Interviewer: The target is the staphylococcal signal transduction protein TRAP: MLLSHKDLLYQIEEDGTAVTIYKNNDAKTYTAIEATGELAPHHFCVLNYIKVDMNHSETFEERILSRTAALNDVHGFISLRILRPLDPQNHYVVISLWDDRKSFEVWQDSKQPLNYHNQCHGVMDNDIVNSDLSYNIKFDTK

The starting nanobody is: QVQLVESGGGLVQAGGSLRLSCAASGSISSFNRLGWYRQAPGKQRELVAAIYSDGITRYADSVKGRFTLSRDNAKNTVYLQMNSLKPEDTAVYYCNVSRRNSYWGQGTQVTVSS

Modelled complex:
């Protein structure tokens, strides 16, 4: 499936559990360790590139996969992919698809007082995730 | 569209073993993640063991060396062999299959007495 962002900068292709993301003609291959819902056009997409310490990849996966069930009941949430990089030096990528930007922002703001945030921020970021090398990209799918 | 039924839970003394089974109503040969979660009272559900499509098997640090996940695709069944059980392993254990949707069993109680 194609998800385009300004000048076709990002293309996402799924082949079973293998996922390839094209960025500026650079292709990186991933294994989807979580897949919920369909990736479809006319929605709001967030790509979270998460730099995970290779020595803590199992802990990262345990923590993120333990929290994905909470998204099933979130208003405006459509689909999820959690992508393990084939090359362990590359970022993990979390793809989330939302009805619109507002739905994502409501969810993002509403979870800050929950223990759910403690697993994604603060001490956990220093122990297993390098936040300085992590980033996200947001776009409308067409 | 996939129904999962867990069995094999129960009461066991510390140091004992249990084998959990999860029978699926459909094929389990082409899923993203296939494994087990657990949830103790007052705690969040946590991933215990999983097999992924790339052939990698992962375990929570707390169970490594004691638990073994396996599957039988012909029987559409996933197993969790739990050895050297500890009281902190006490939880409801859920079978989980991820492919376009997340499918969960109803859970089976494991209680480890000291």
């Amino acid at each position: 499936m194609l998800l385009s962002h300004k000048d076709l900068l990002y293309q996402i292709e799924e082949d079973g559990t293998a996922v390839t993301i094209y960025k500026n003609n650079d292709a990186k291959t991933y294994t989807a360790i979580e897949a919920t819902g369909e990736l479809a056009p006319h929605h709001f997409c967030v790509l979270n590139y998460i730099k995970v310490d290779m020595n803590h990849s199992e802990t990262f996966e345990e923590r993120i996969l333990s929290r994905t069930a909470a998204l099933n009941d979130v208003h405006g949430f459509i689909s999820l992919r959690i992508l393990r990089p084939l090359d362990p030096q590359n970022h993990y990528v979390v793809i989330s698809l939302w009805d619109d930007r507002k739905s994502f922002e409501v969810w993002q703001d509403s979870k800050q007082p929950l223990n759910y945030h403690n697993q994604c921020h603060g001490v956990m970021d220093n122990d297993i995730v390098n936040s300085d090398l992590s980033y996200n990209i947001k776009f409308d799918t067409k | 569209q996939v129904q999962l039924v867990e069995s094999g839970g129960g009461l066991v003394q510390a140091g004992g073993s249990l084998r959990l089974s999860c029978a699926a109503s459909g094929s389990i040969s082409s899923f993203n993640r296939l494994g087990w979660y657990r949830q103790a009272p007052g705690k969040q559900r946590e991933l215990v063991a999983a097999i992924y499509s790339d052939g990698i098997t992962r375990y929570a640090d707390s169970v490594k060396g004691r638990f073994t996940l396996s599957r039988d695709n012909a029987k559409n069944t996933v197993y969790l062999q739990m050895n050297s059980l500890k009281p902190e392993d006490t939880a409801v254990y859920y079978c989980n299959v991820s492919r376009r949707n997340s499918y969960w069993g109803q859970g089976t109680q494991v209680t480890v007495s000291s």

Designer: All structures and binding outcomes here come from computation, and none is measured.

Interviewer: Numbering each chain sequentially, what does S98T in the binder's CDR3 do?

Designer: Ser98 hydrogen-bonds to the target's Glu34 and the backbone of Ala35. Predicted affinity holds about level. Threonine only grazes both residues, so those bonds may matter little here. The baseline, our best design so far, keeps serine.

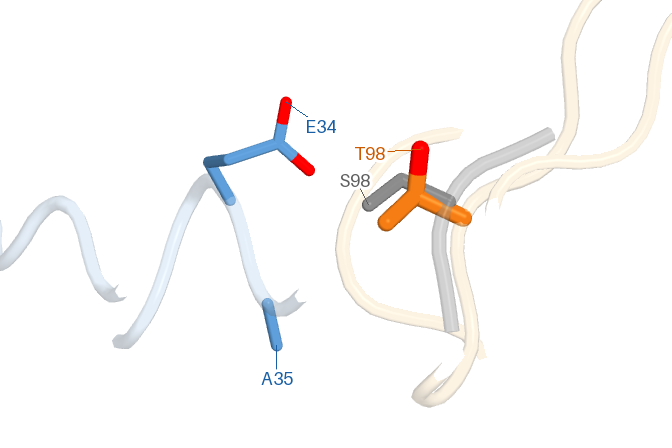
S98T beside target Glu34 and Ala35, with the old side chain gray, the new one orange and target residues blue. Dashes in these pictures mark polar contacts in a single prediction; some don't hold up in repeat predictions, and the text doesn't count them.

Interviewer: What about S102G, also in CDR3?

Designer: Ser102 just brushes the target's Thr36. The substitution brings a predicted loss, with no reliable binding arrangement. So faint a contact doesn't explain that, though glycine may loosen the loop. Serine stays.

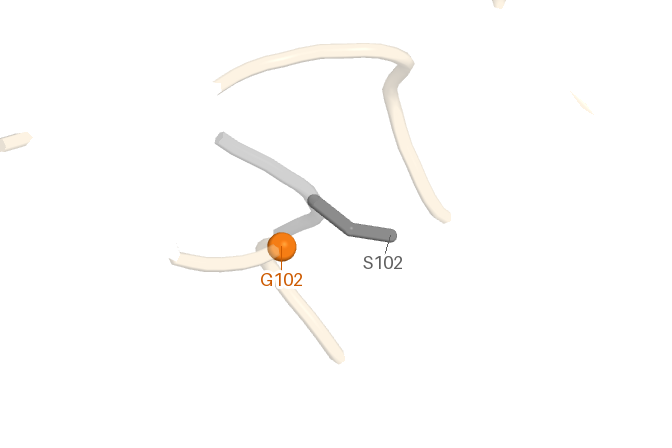
S102G, overlaid on the baseline's pose.

Interviewer: And R100G in the same loop?

Designer: Arg100 forms a salt bridge with the target's Glu14 and backbone hydrogen bonds with Ala35 and Gly37, while lying near the positive Arg81. Predicted affinity rises, making this the baseline. Glycine keeps the Gly37 bond, and the binder's Asp61 gains a backbone hydrogen bond with target Glu62. Shedding a bulky, positive side chain near Arg81 probably outweighs the lost bridge.

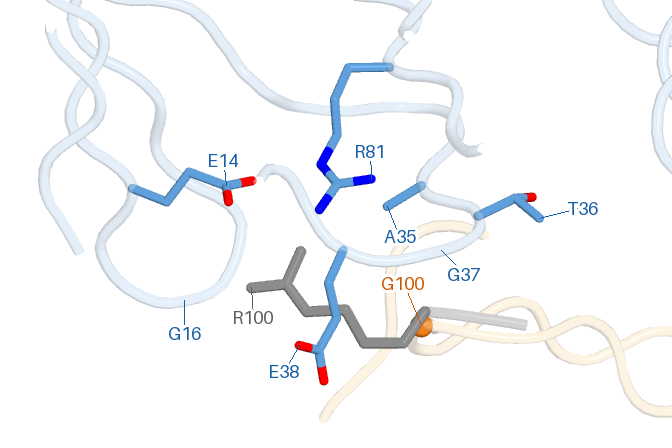
R100G with target Glu14, Ala35, Gly37 and Arg81.

Interviewer: How does Y59R in CDR2 fare?

Designer: Tyr59 hydrogen-bonds through its backbone to the target's Glu58. The modelled interaction gets much weaker, so we keep tyrosine. Arginine hardly reaches Glu58, the binder's Ala60 and Asp61 lose contacts with target Glu62, and Asp61 loses its bond to Thr59. This stretch seems to slip away from the target helix.

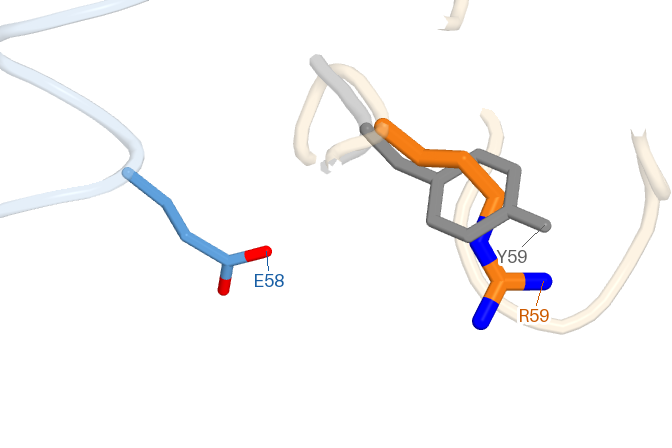
Y59R beside target Glu58.

Interviewer: What happens with N32R in CDR1?

Designer: Asn32 hydrogen-bonds to the backbone of the target's Ala32. Predicted affinity falls sharply, and the complex has no dependable pose. Arginine is probably too long for a spot so close to the target strand. Asparagine remains.

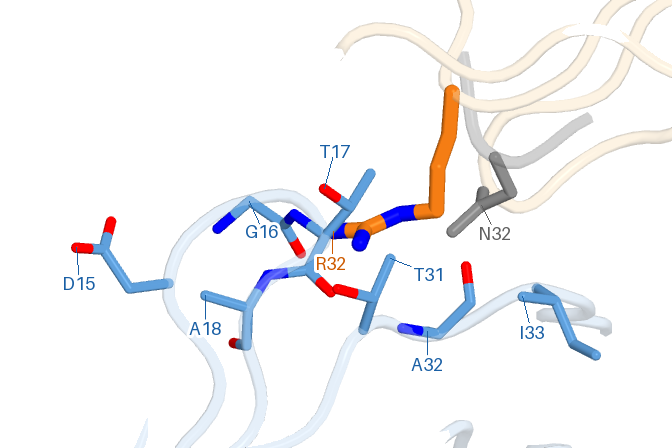
N32R, overlaid on the baseline's pose, near target Thr17, Thr31, Ala32 and Ile33.

Interviewer: And its neighbour, with R33I?

Designer: Arg33 hydrogen-bonds to the target's Ile33 backbone, forms a salt bridge with Glu34 and rests against Leu65. This is a large predicted loss, and we keep arginine. No convincing pose emerges, presumably because isoleucine offers neither the charge nor the side-chain hydrogen bonding.

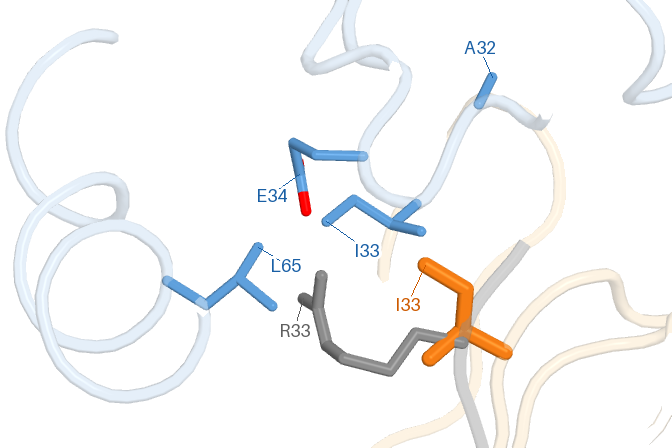
R33I, overlaid on the baseline's pose, with target Ile33, Glu34 and Leu65.

Interviewer: What does F31Q in CDR1 do?

Designer: Phe31 has only a glancing contact with the target's Thr17. Predicted affinity decreases steeply, so phenylalanine stays. Glutamine touches Thr17 just as lightly, while the binder's Asn32 settles against it and Asp61 loses its bond to target Thr59. These shifts hardly explain the drop; the ring may support the loop's shape.

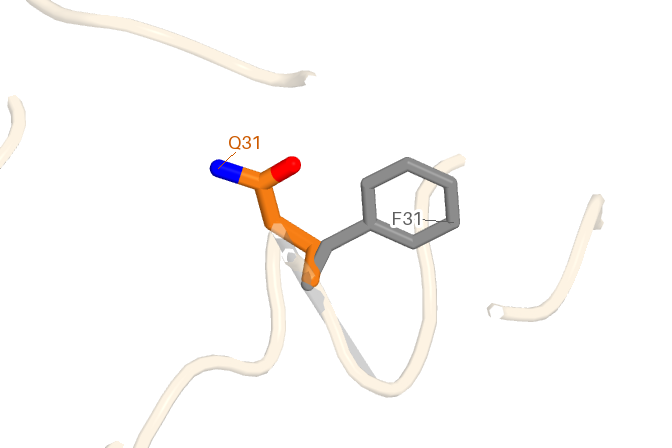
F31Q in the binder's CDR1.

Interviewer: How about R33M?

Designer: It replaces the arginine that engages target Ile33, Glu34 and Leu65. The modelled interaction becomes far weaker, with no trustworthy pose, and the baseline stands. Methionine is long and flexible but uncharged, which suggests that reach alone is insufficient.

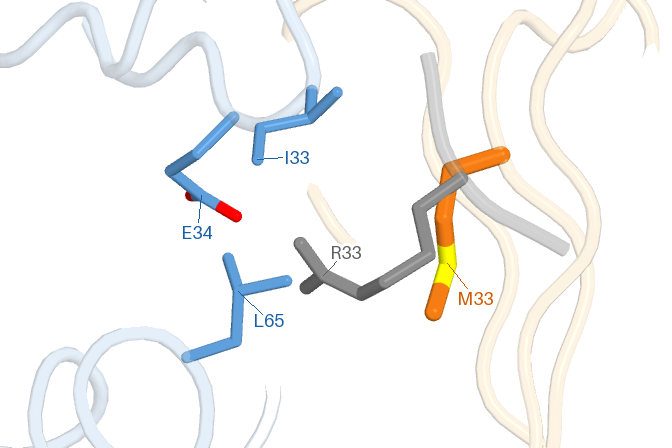
R33M, overlaid on the baseline's pose, with target Ile33, Glu34 and Leu65.

Interviewer: And R33P?

Designer: Those same arginine contacts are at stake. Predicted affinity falls a long way, so arginine remains. The binder adopts another pose, with proline against target Thr17 and Thr31. Like isoleucine and methionine, proline cannot pair with Glu34, a likely common cause.

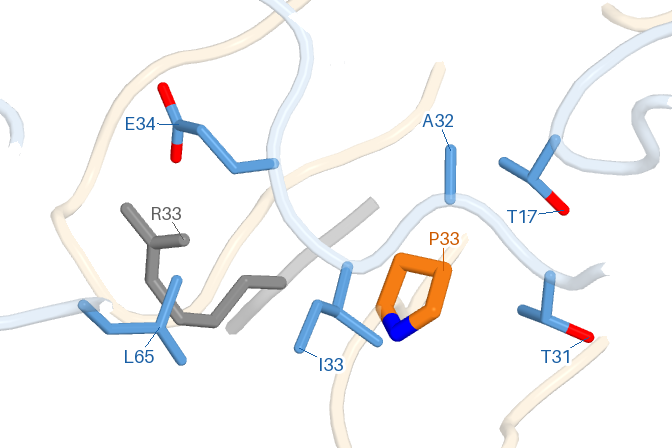
R33P with target Thr17, Thr31, Ile33, Glu34 and Leu65.

Interviewer: What comes of D54S in CDR2?

Designer: Asp54 sits against the target's Thr31, hydrogen-bonds to it and forms a salt bridge with Arg84. The predicted loss is large, and the pose becomes uncertain. Serine is shorter and neutral, so it probably leaves Arg84 without its partner. We keep aspartate.

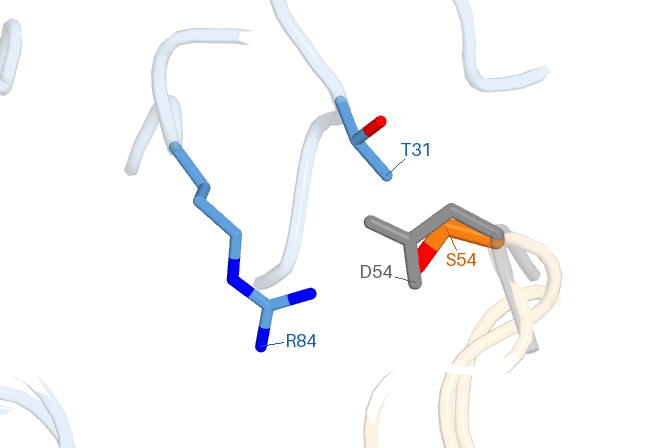
D54S, overlaid on the baseline's pose, with target Thr31 and Arg84.

Interviewer: And R58H, further along?

Designer: Arg58 hydrogen-bonds to the target's Ser57, leans on Glu58 and forms a salt bridge with Glu61, despite the like charge of Arg84 nearby. Predicted affinity decreases greatly, and no pose is credible. Histidine, shorter and mostly neutral, probably cannot serve this acidic helix. Arginine stays.

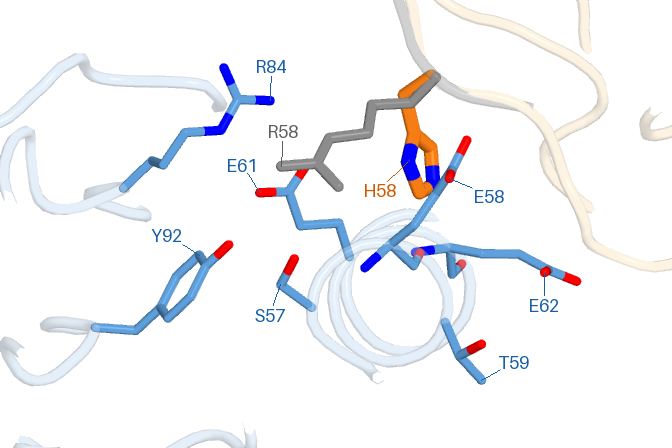
R58H, overlaid on the baseline's pose, with target Ser57, Glu58, Glu61 and Arg84.

Interviewer: Back in CDR3, what does G100D do?

Designer: Gly100 makes a backbone hydrogen bond with the target's Gly37. The modelled interaction is essentially unchanged, and glycine stays. Aspartate keeps that bond, and the binder's Ser98 regains its bond to the target's Ala35 backbone. The position seems to work through its main chain, with no evident reward for negative charge.

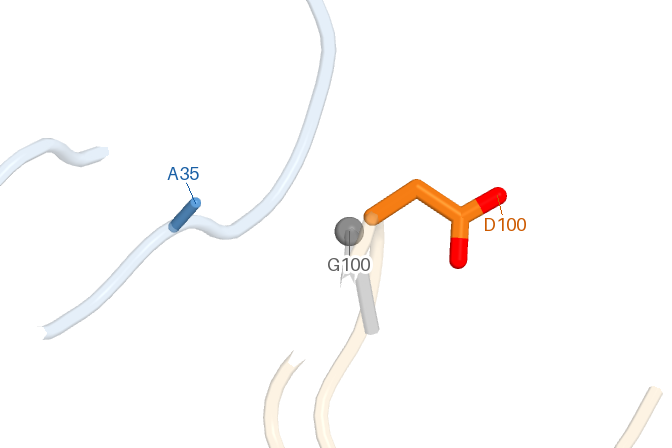
G100D beside target Ala35.

Interviewer: What about Y52F in CDR2?

Designer: Tyr52 lies against the target's Ile33, Leu65 and Arg84. The result is a large predicted gain, and this design becomes the baseline. Phenylalanine touches the same residues, so the contacts alone don't explain it. Plausibly, tyrosine's hydroxyl is costly to bury in this largely nonpolar patch without a hydrogen-bond partner.

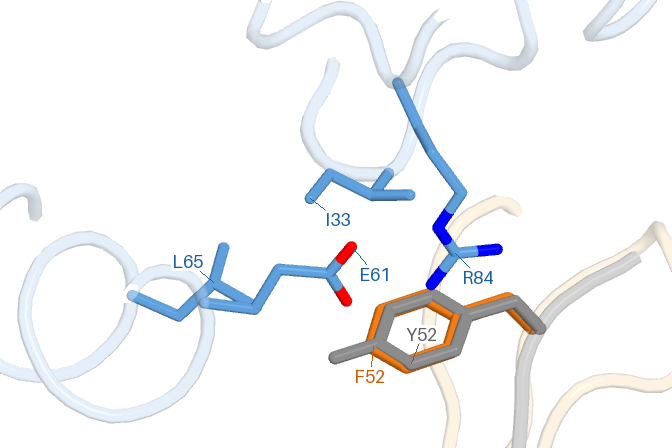
Y52F with target Ile33, Glu61, Leu65 and Arg84.

Interviewer: How does S98N fare on that baseline?

Designer: Here Ser98 only skims the target's Glu34 and Ala35. Predicted affinity increases, and we carry the substitution forward. Asparagine nestles against Glu34 and hydrogen-bonds to it, to Thr36 and to the Ala35 backbone, although the binder's Leu47 loses contact with target Glu62. The amide probably reaches partners that the shorter serine and threonine cannot hold well.

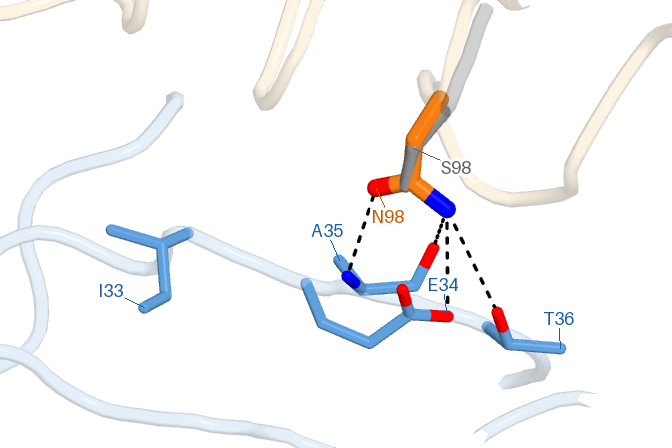
S98N with target Glu34, Ala35 and Thr36.

Interviewer: And Y59R, now alongside Phe52 and Asn98?

Designer: Tyr59 still has its backbone bond to the target's Glu58. This time predicted affinity barely moves, and tyrosine stays. Arginine keeps the bond, while the binder's Leu47 and Lys64 gain contact with target Glu62 and Glu58, respectively. Its Asp61 loses both a bond to Glu62 and the repulsion from it, and Asn98 lets go of Thr36. Perhaps the improved interface now tolerates the substitution, but arginine forms no salt bridge in either setting.

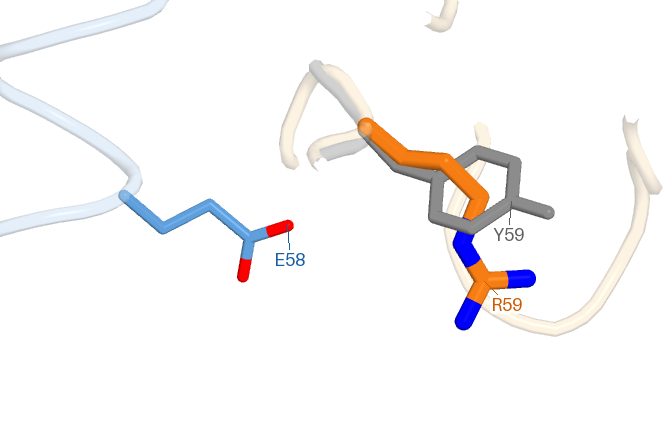
Y59R beside target Glu58, in the design carrying Phe52 and Asn98.

Interviewer: Which design is best overall?

Designer: The one combining R100G, Y52F and S98N, with a confidently modelled interface and a large predicted gain over the start: QVQLVESGGGLVQAGGSLRLSCAASGSISSFNRLGWYRQAPGKQRELVAAIFSDGITRYADSVKGRFTLSRDNAKNTVYLQMNSLKPEDTAVYYCNVNRGNSYWGQGTQVTVSS

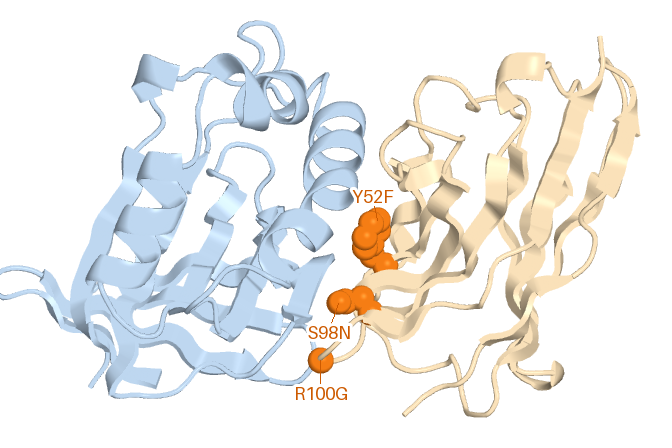
The final complex, with the target pale blue, the binder pale orange and side chains that differ from the start as orange spheres.

Interviewer: What does this target want from a binder?

Designer: The predictions favor matched charges around a nonpolar patch. The binder's Arg33, Asp54 and Arg58 pair with the target's Glu34, Arg84 and Glu61, while Phe52 offers a ring without a hydroxyl to Ile33 and Leu65. Along the target strand, they favor compact amides at binder positions 32 and 98, with glycine or aspartate at 100 bonding through the backbone.

They disfavor neutral replacements for those charged residues, and arginine at 32 or 100. Arginine at 59 is neutral at best. Phe31 and Ser102 are also worth keeping, since replacing either lowers predicted affinity despite how little they touch the target.